Substitutions in a minibinder against a bacterial DUF1643 domain-containing protein

The target is a bacterial DUF1643 domain-containing protein: MEILPVRQVVRCVPETYGTHRYLLEVRLREEALSGPRLAVILKNPSTASAVKSDPTIGKVEAWARRRNFATLLYVNLFAVRSTRPTPLNDWDYTYAVGPENDFYIREAAAQADTVVVAWGNSNGIDPARYDRRIREVLALLDGYRLQTVGEPTRRGYPRHGLLWNNEPELRDFSYFG

The starting binder is: MTIREELRALIERLRRVGAGDYSQIFIIEEEVSDIVEDDAVFAEFDRLLNRYQDSGGSEADFEAIARLLRRAGR

All structures here are computed, so every effect on binding is a prediction rather than a measurement.

Binder Asp34 hydrogen-bonds to target Asn121 and the backbone of Arg154 and Arg155, while binder Asn50 bonds to target Arg84. What do p.Asp34Ile and p.Asn50Tyr do? The variant comes out behind the start in the prediction, with no reliable placement on the target. Lost hydrogen bonds at either position may be responsible.

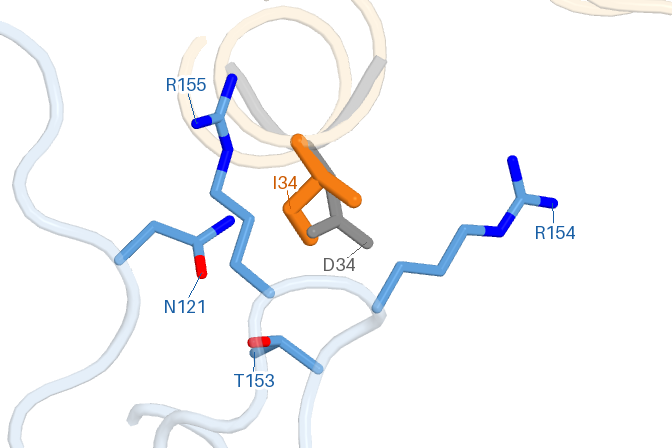
Binder p.Asp34Ile overlaid on the earlier pose, with the old side chain gray, the new one orange, and target Asn121, Thr153, Arg154 and Arg155 blue. Throughout, dashed lines are the polar contacts of just the one model drawn; the text counts only contacts that most of the models share.

What follows from p.Glu30His with p.Asn50Arg, where binder Glu30 meets target Asn121, Asn123 and Leu163, and binder Asn50 meets target Arg84? This is a better predicted binder and becomes the working design. The histidine lies against target His160, Leu162 and Leu163, packing that may offset the new arginine's unfavorable closeness to target Arg84.

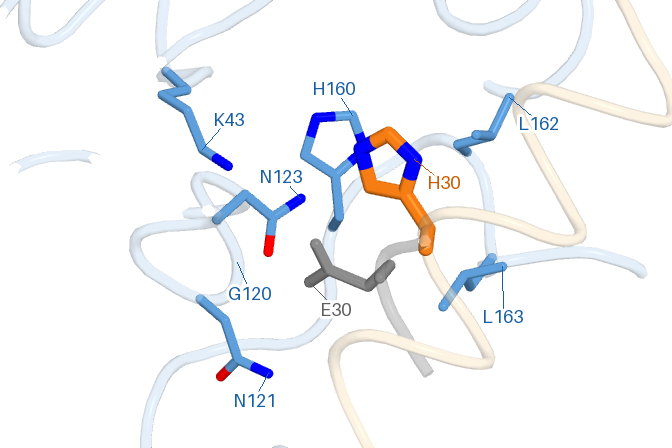
Binder p.Glu30His among target Asn121, Asn123, His160, Leu162 and Leu163.

Binder Asp34 now touches target Thr153 and Arg154, and binder Asp46 forms a salt bridge with target Arg84. How do p.Asp34Pro and p.Asp46Ser fare? They come out far behind in the prediction, without a dependable complex. Proline may distort the binder's second helix, and serine cannot keep the salt bridge.

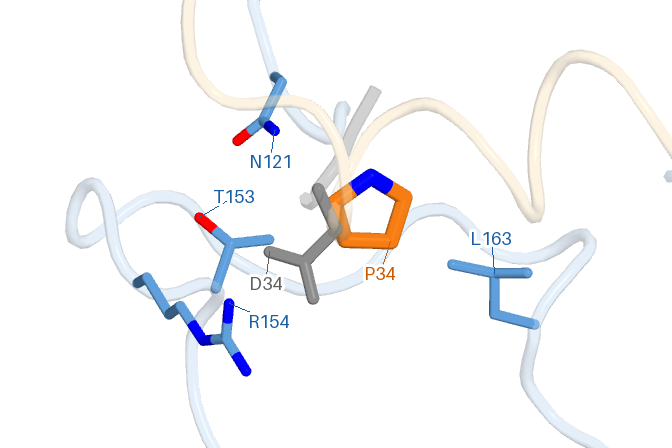
Binder p.Asp34Pro beside target Asn121, Thr153, Arg154 and Leu163.

What if p.Asp34Thr, at that same site, accompanies p.Asp39Lys, which replaces a salt-bridge partner of target Arg155? The result is a far poorer predicted binder whose position is uncertain. Lysine plausibly repels the arginine, though the loss of binder Asp34 could also matter.

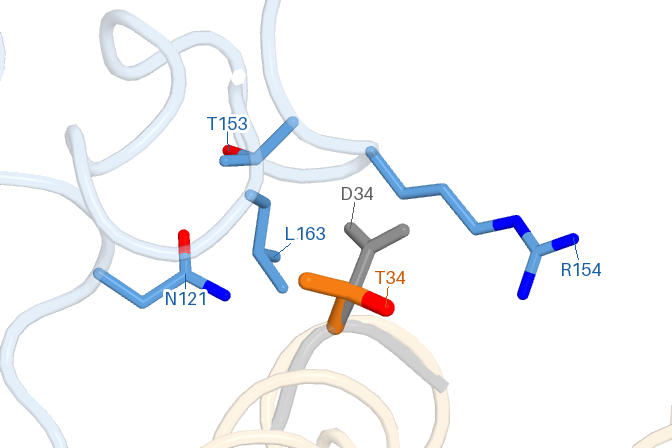
Binder p.Asp34Thr overlaid on the earlier pose, near target Asn121, Thr153 and Arg154.

Binder Asp46 and Arg50 both rest against target Arg84. Where does a trial of p.Asp46Trp and p.Arg50Ala land? In the prediction, it comes out behind. Tryptophan covers target Arg84, Pro85 and Thr86 and bonds to the Asn123 backbone, while alanine hardly reaches Arg84. The added packing may not repay the lost salt bridge.

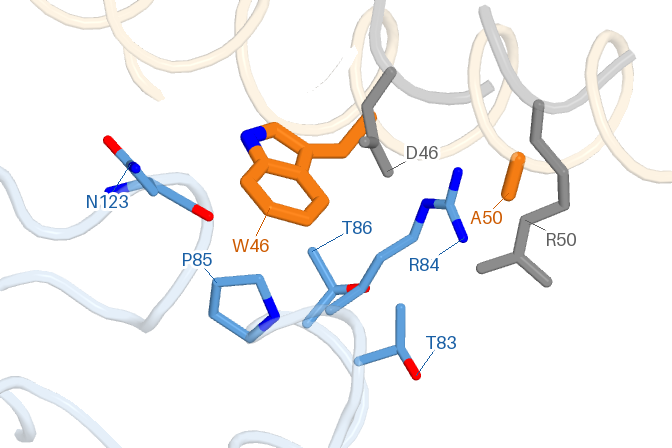
Binder p.Asp46Trp and p.Arg50Ala with target Arg84, Pro85, Thr86 and Asn123.

What does p.Asp46Gln alone do, removing the charge paired with target Arg84? Predicted binding is about level, and the substitution is not kept. Glutamine hydrogen-bonds to the backbone of target Asn123, perhaps a fair exchange for the salt bridge.

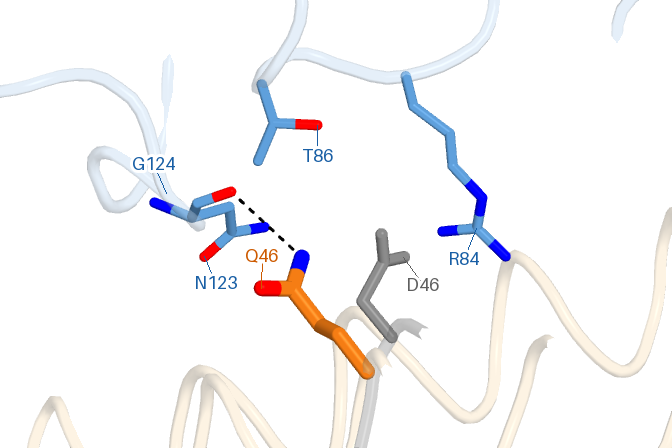
Binder p.Asp46Gln near target Arg84, Thr86, Asn123 and Gly124.

Binder Ser23 sits against target Pro55. What happens when p.Ser23His joins p.Asp46Gln, which again removes the charge facing target Arg84? The prediction hardly moves, so the working design stands. Histidine keeps the proline contact and hydrogen-bonds to target Ser53, and glutamine bonds to target Asn123. The contacts do not explain why the extra bonds bring no gain.

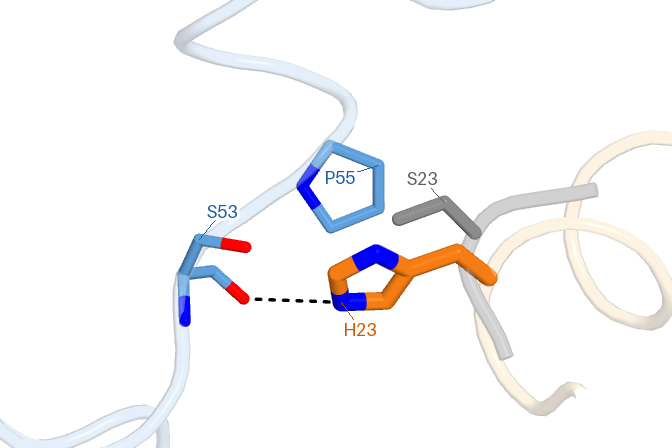
Binder p.Ser23His beside target Ser53 and Pro55.

Binder Asp38, in a loop, grazes target Arg155. Does p.Asp38Gln matter? It gives a comparable predicted binder and is set aside. Glutamine also only brushes the arginine, suggesting that neither side chain contributes much.

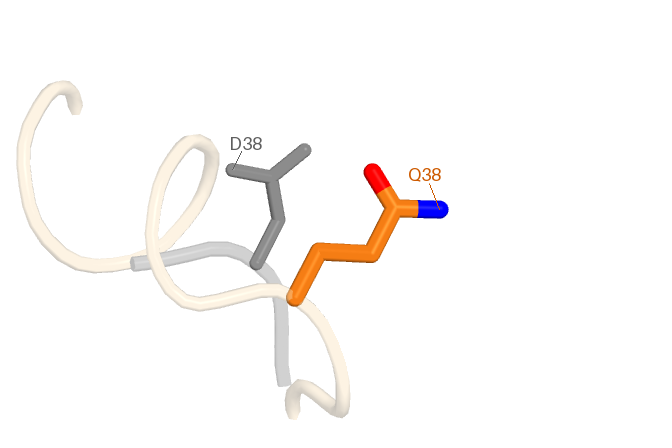
Binder p.Asp38Gln, with no target residue close enough to draw.

How do p.Glu6His and p.Glu37Ile perform, given binder Glu6's salt bridge to target Arg154 and binder Glu37's backbone bond to target Arg155? The pair comes out behind in the prediction and cannot be placed with confidence. Removing two acids may weaken attraction to this arginine-bearing loop.

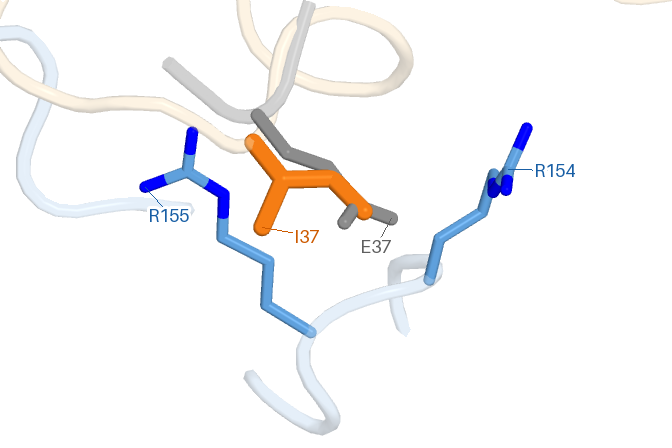
Binder p.Glu37Ile near target Arg154 and Arg155.

Binder Phe26 leans on target Pro55 and Leu162, and binder Phe42 on target Asn123. What comes of p.Phe26Ile with p.Phe42Ile? They make a poorer predicted binder with no settled arrangement. Isoleucine branches close to the backbone and may fit one or both helical sites badly.

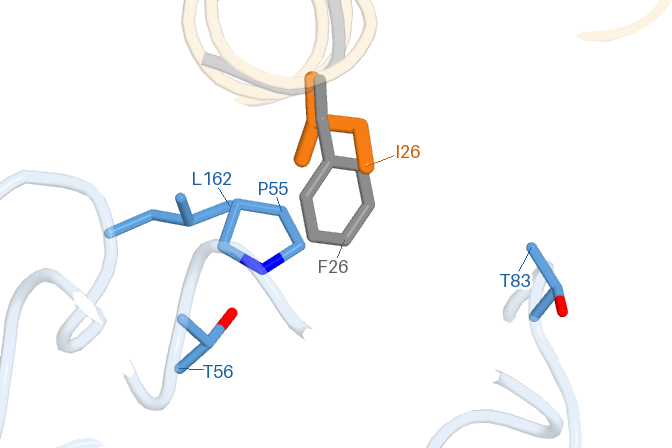
Binder p.Phe26Ile with target Pro55, Thr56, Thr83 and Leu162.

Binder His30 contacts target His160, Leu162 and Leu163, while binder Asp46 still pairs with target Arg84. What about p.His30Glu with p.Asp46Gln? This trial comes out ahead in the prediction, and both substitutions carry forward. The binder shifts: glutamate bonds to target Asn121, glutamine only skims the surface, and binder Phe26 gains target Asn123, His160 and Leu163. The new seating may explain the gain, which cannot be assigned to either substitution.

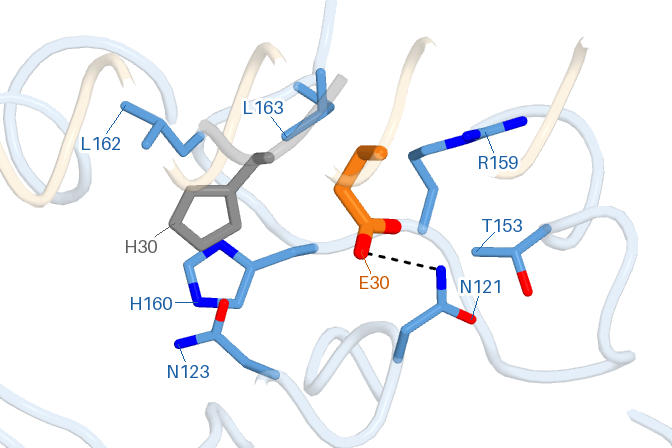
Binder p.His30Glu among target Asn121, Arg159, His160, Leu162 and Leu163.

With binder Glu30 on target Asn121 and Leu163, and binder Glu37 against target Arg154, what do p.Glu30Lys and p.Glu37Asp bring? The prediction puts them far behind, with no trustworthy binding geometry. Lysine may be repelled by nearby target Arg159, although the shorter acid could contribute.

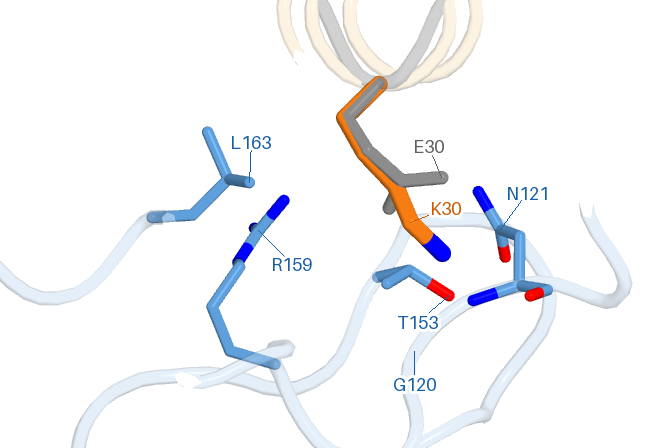
Binder p.Glu30Lys overlaid on the earlier pose, near target Asn121, Arg159 and Leu163.

Binder Phe26 now lies against target Asn123, His160, Leu162 and Leu163. What is the effect of p.Phe26Leu? A far better predicted binder results and becomes the working design. Leucine retains all but Leu163, while binder Glu30 trades target Asn121 for a salt bridge to Arg159 and a bond to the His160 backbone. The smaller side chain probably lets the neighboring glutamate settle more favorably.

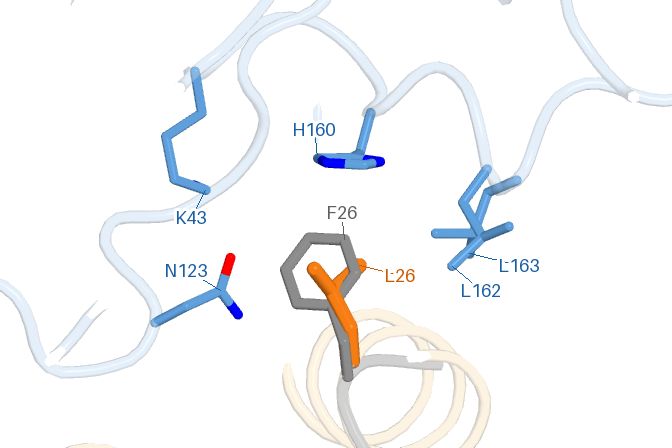
Binder p.Phe26Leu among target Asn123, His160, Leu162 and Leu163.

Besides making those bonds, binder Glu30 touches target Thr153 and Leu163. How does p.Glu30Phe compare? It comes out behind in the prediction. The ring meets target His160, Leu162 and Leu163, but the binder moves and its Leu26 leaves target Asn123 and His160. Nonpolar packing apparently cannot replace glutamate's polar bonds.

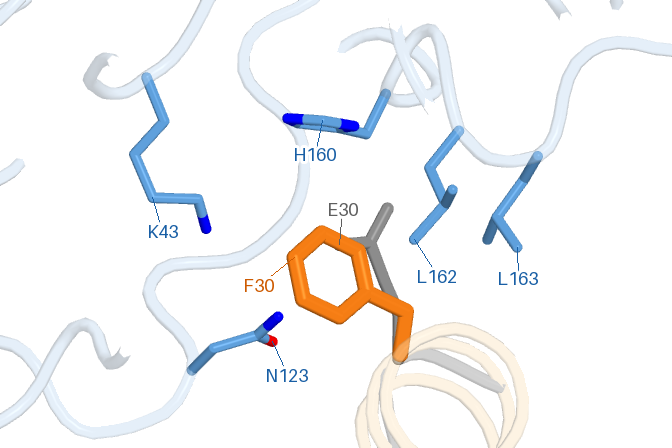
Binder p.Glu30Phe near target His160, Leu162 and Leu163, with the old binder overlaid on the new pose.

Binder Arg50 now rests on target Thr86. Does p.Arg50Thr change things? The two designs are roughly tied in the prediction, and arginine stays. Threonine keeps that contact and binder Gln53 reaches target Arg84, so a long, charged side chain seems unnecessary here.

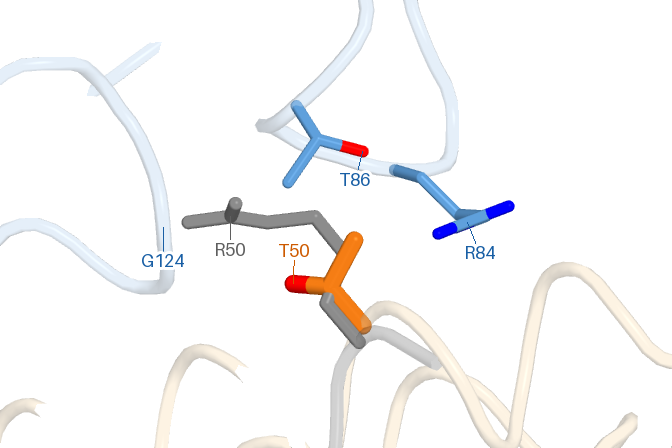
Binder p.Arg50Thr beside target Arg84, Thr86 and Gly124.

Binder Glu30 and Asp54 form salt bridges with target Arg159 and Arg84, respectively. What happens with p.Glu30Arg and p.Asp54Asn? They yield a far poorer predicted binder. In a shifted complex, the new arginine lies on target His160, Leu162 and Leu163 near positive Lys43, and asparagine finds no lasting partner. Repulsion and the lost bridges are likely causes.

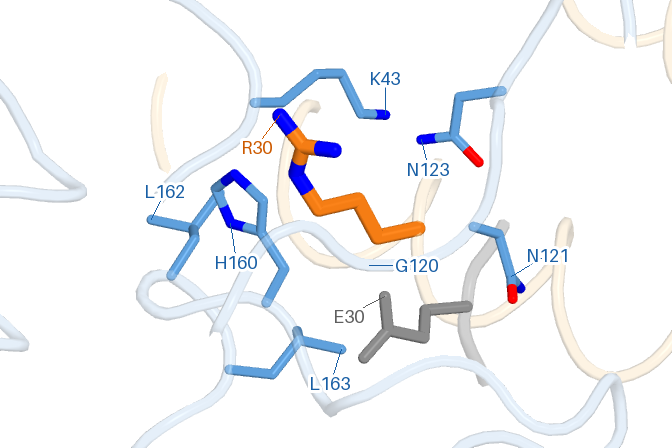
Binder p.Glu30Arg among target Lys43, His160, Leu162 and Leu163.

Binder Ser33 hydrogen-bonds to target Asn121 and Arg155, while binder Asp34 bonds to target Arg154 and pairs with Arg159. How do p.Ser33Glu and p.Asp34Val fare? They come out far behind in the prediction, leaving the binder's placement unresolved. Valine cannot reproduce the aspartate's side-chain bonds, and glutamate may crowd the serine's site.

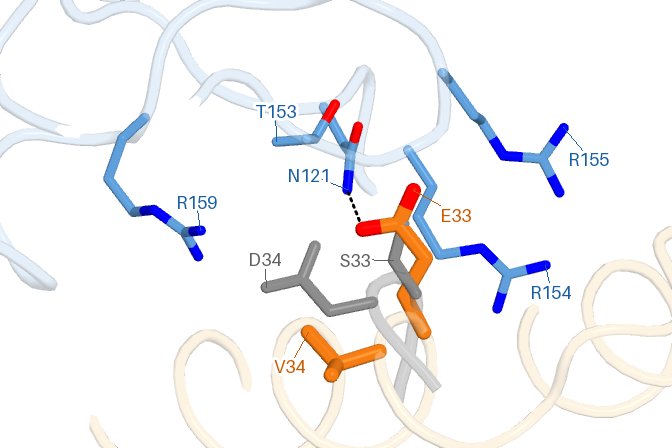
Binder p.Ser33Glu and p.Asp34Val with target Asn121, Arg154, Arg155 and Arg159.

The best design overall, a far better predicted binder than the start, carries p.Phe26Leu, p.Asp46Gln and p.Asn50Arg, with its Glu30 restored: MTIREELRALIERLRRVGAGDYSQILIIEEEVSDIVEDDAVFAEFQRLLRRYQDSGGSEADFEAIARLLRRAGR

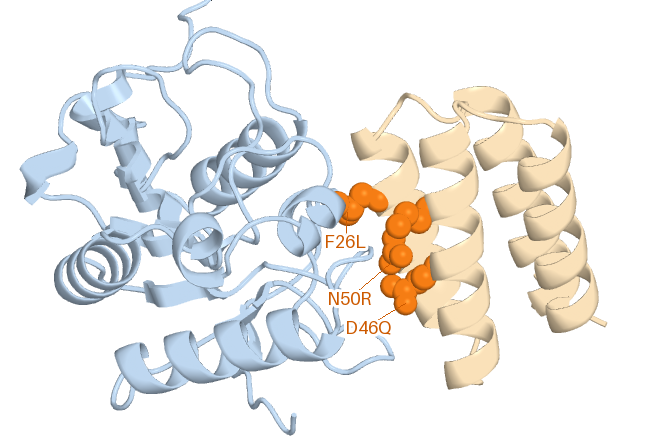
The final complex, with the target pale blue, the binder pale orange and side chains that differ from the start as orange spheres.

The predictions favor a binder whose second helix combines compact nonpolar packing with well-placed acids. Binder Leu26 and Ile27 cover the patch around target Leu162, and leucine at position 26 is the clearest single gain. Binder Glu30 and Asp34 pair with target Arg159, while binder Ser33 bonds to target Asn121. In the third helix, binder Asp39 and Asp54 meet target Arg155 and Arg84, though neither is tested alone. Binder positions 38, 46 and 50 appear to tolerate the polar replacements tried singly.

The predictions disfavor phenylalanine at binder position 30 and, on the less certain evidence of paired substitutions, lysine or arginine there, replacement of binder Asp34, isoleucine at positions 26 and 42 together, and stripping acids from the surface facing target Arg154 and Arg155.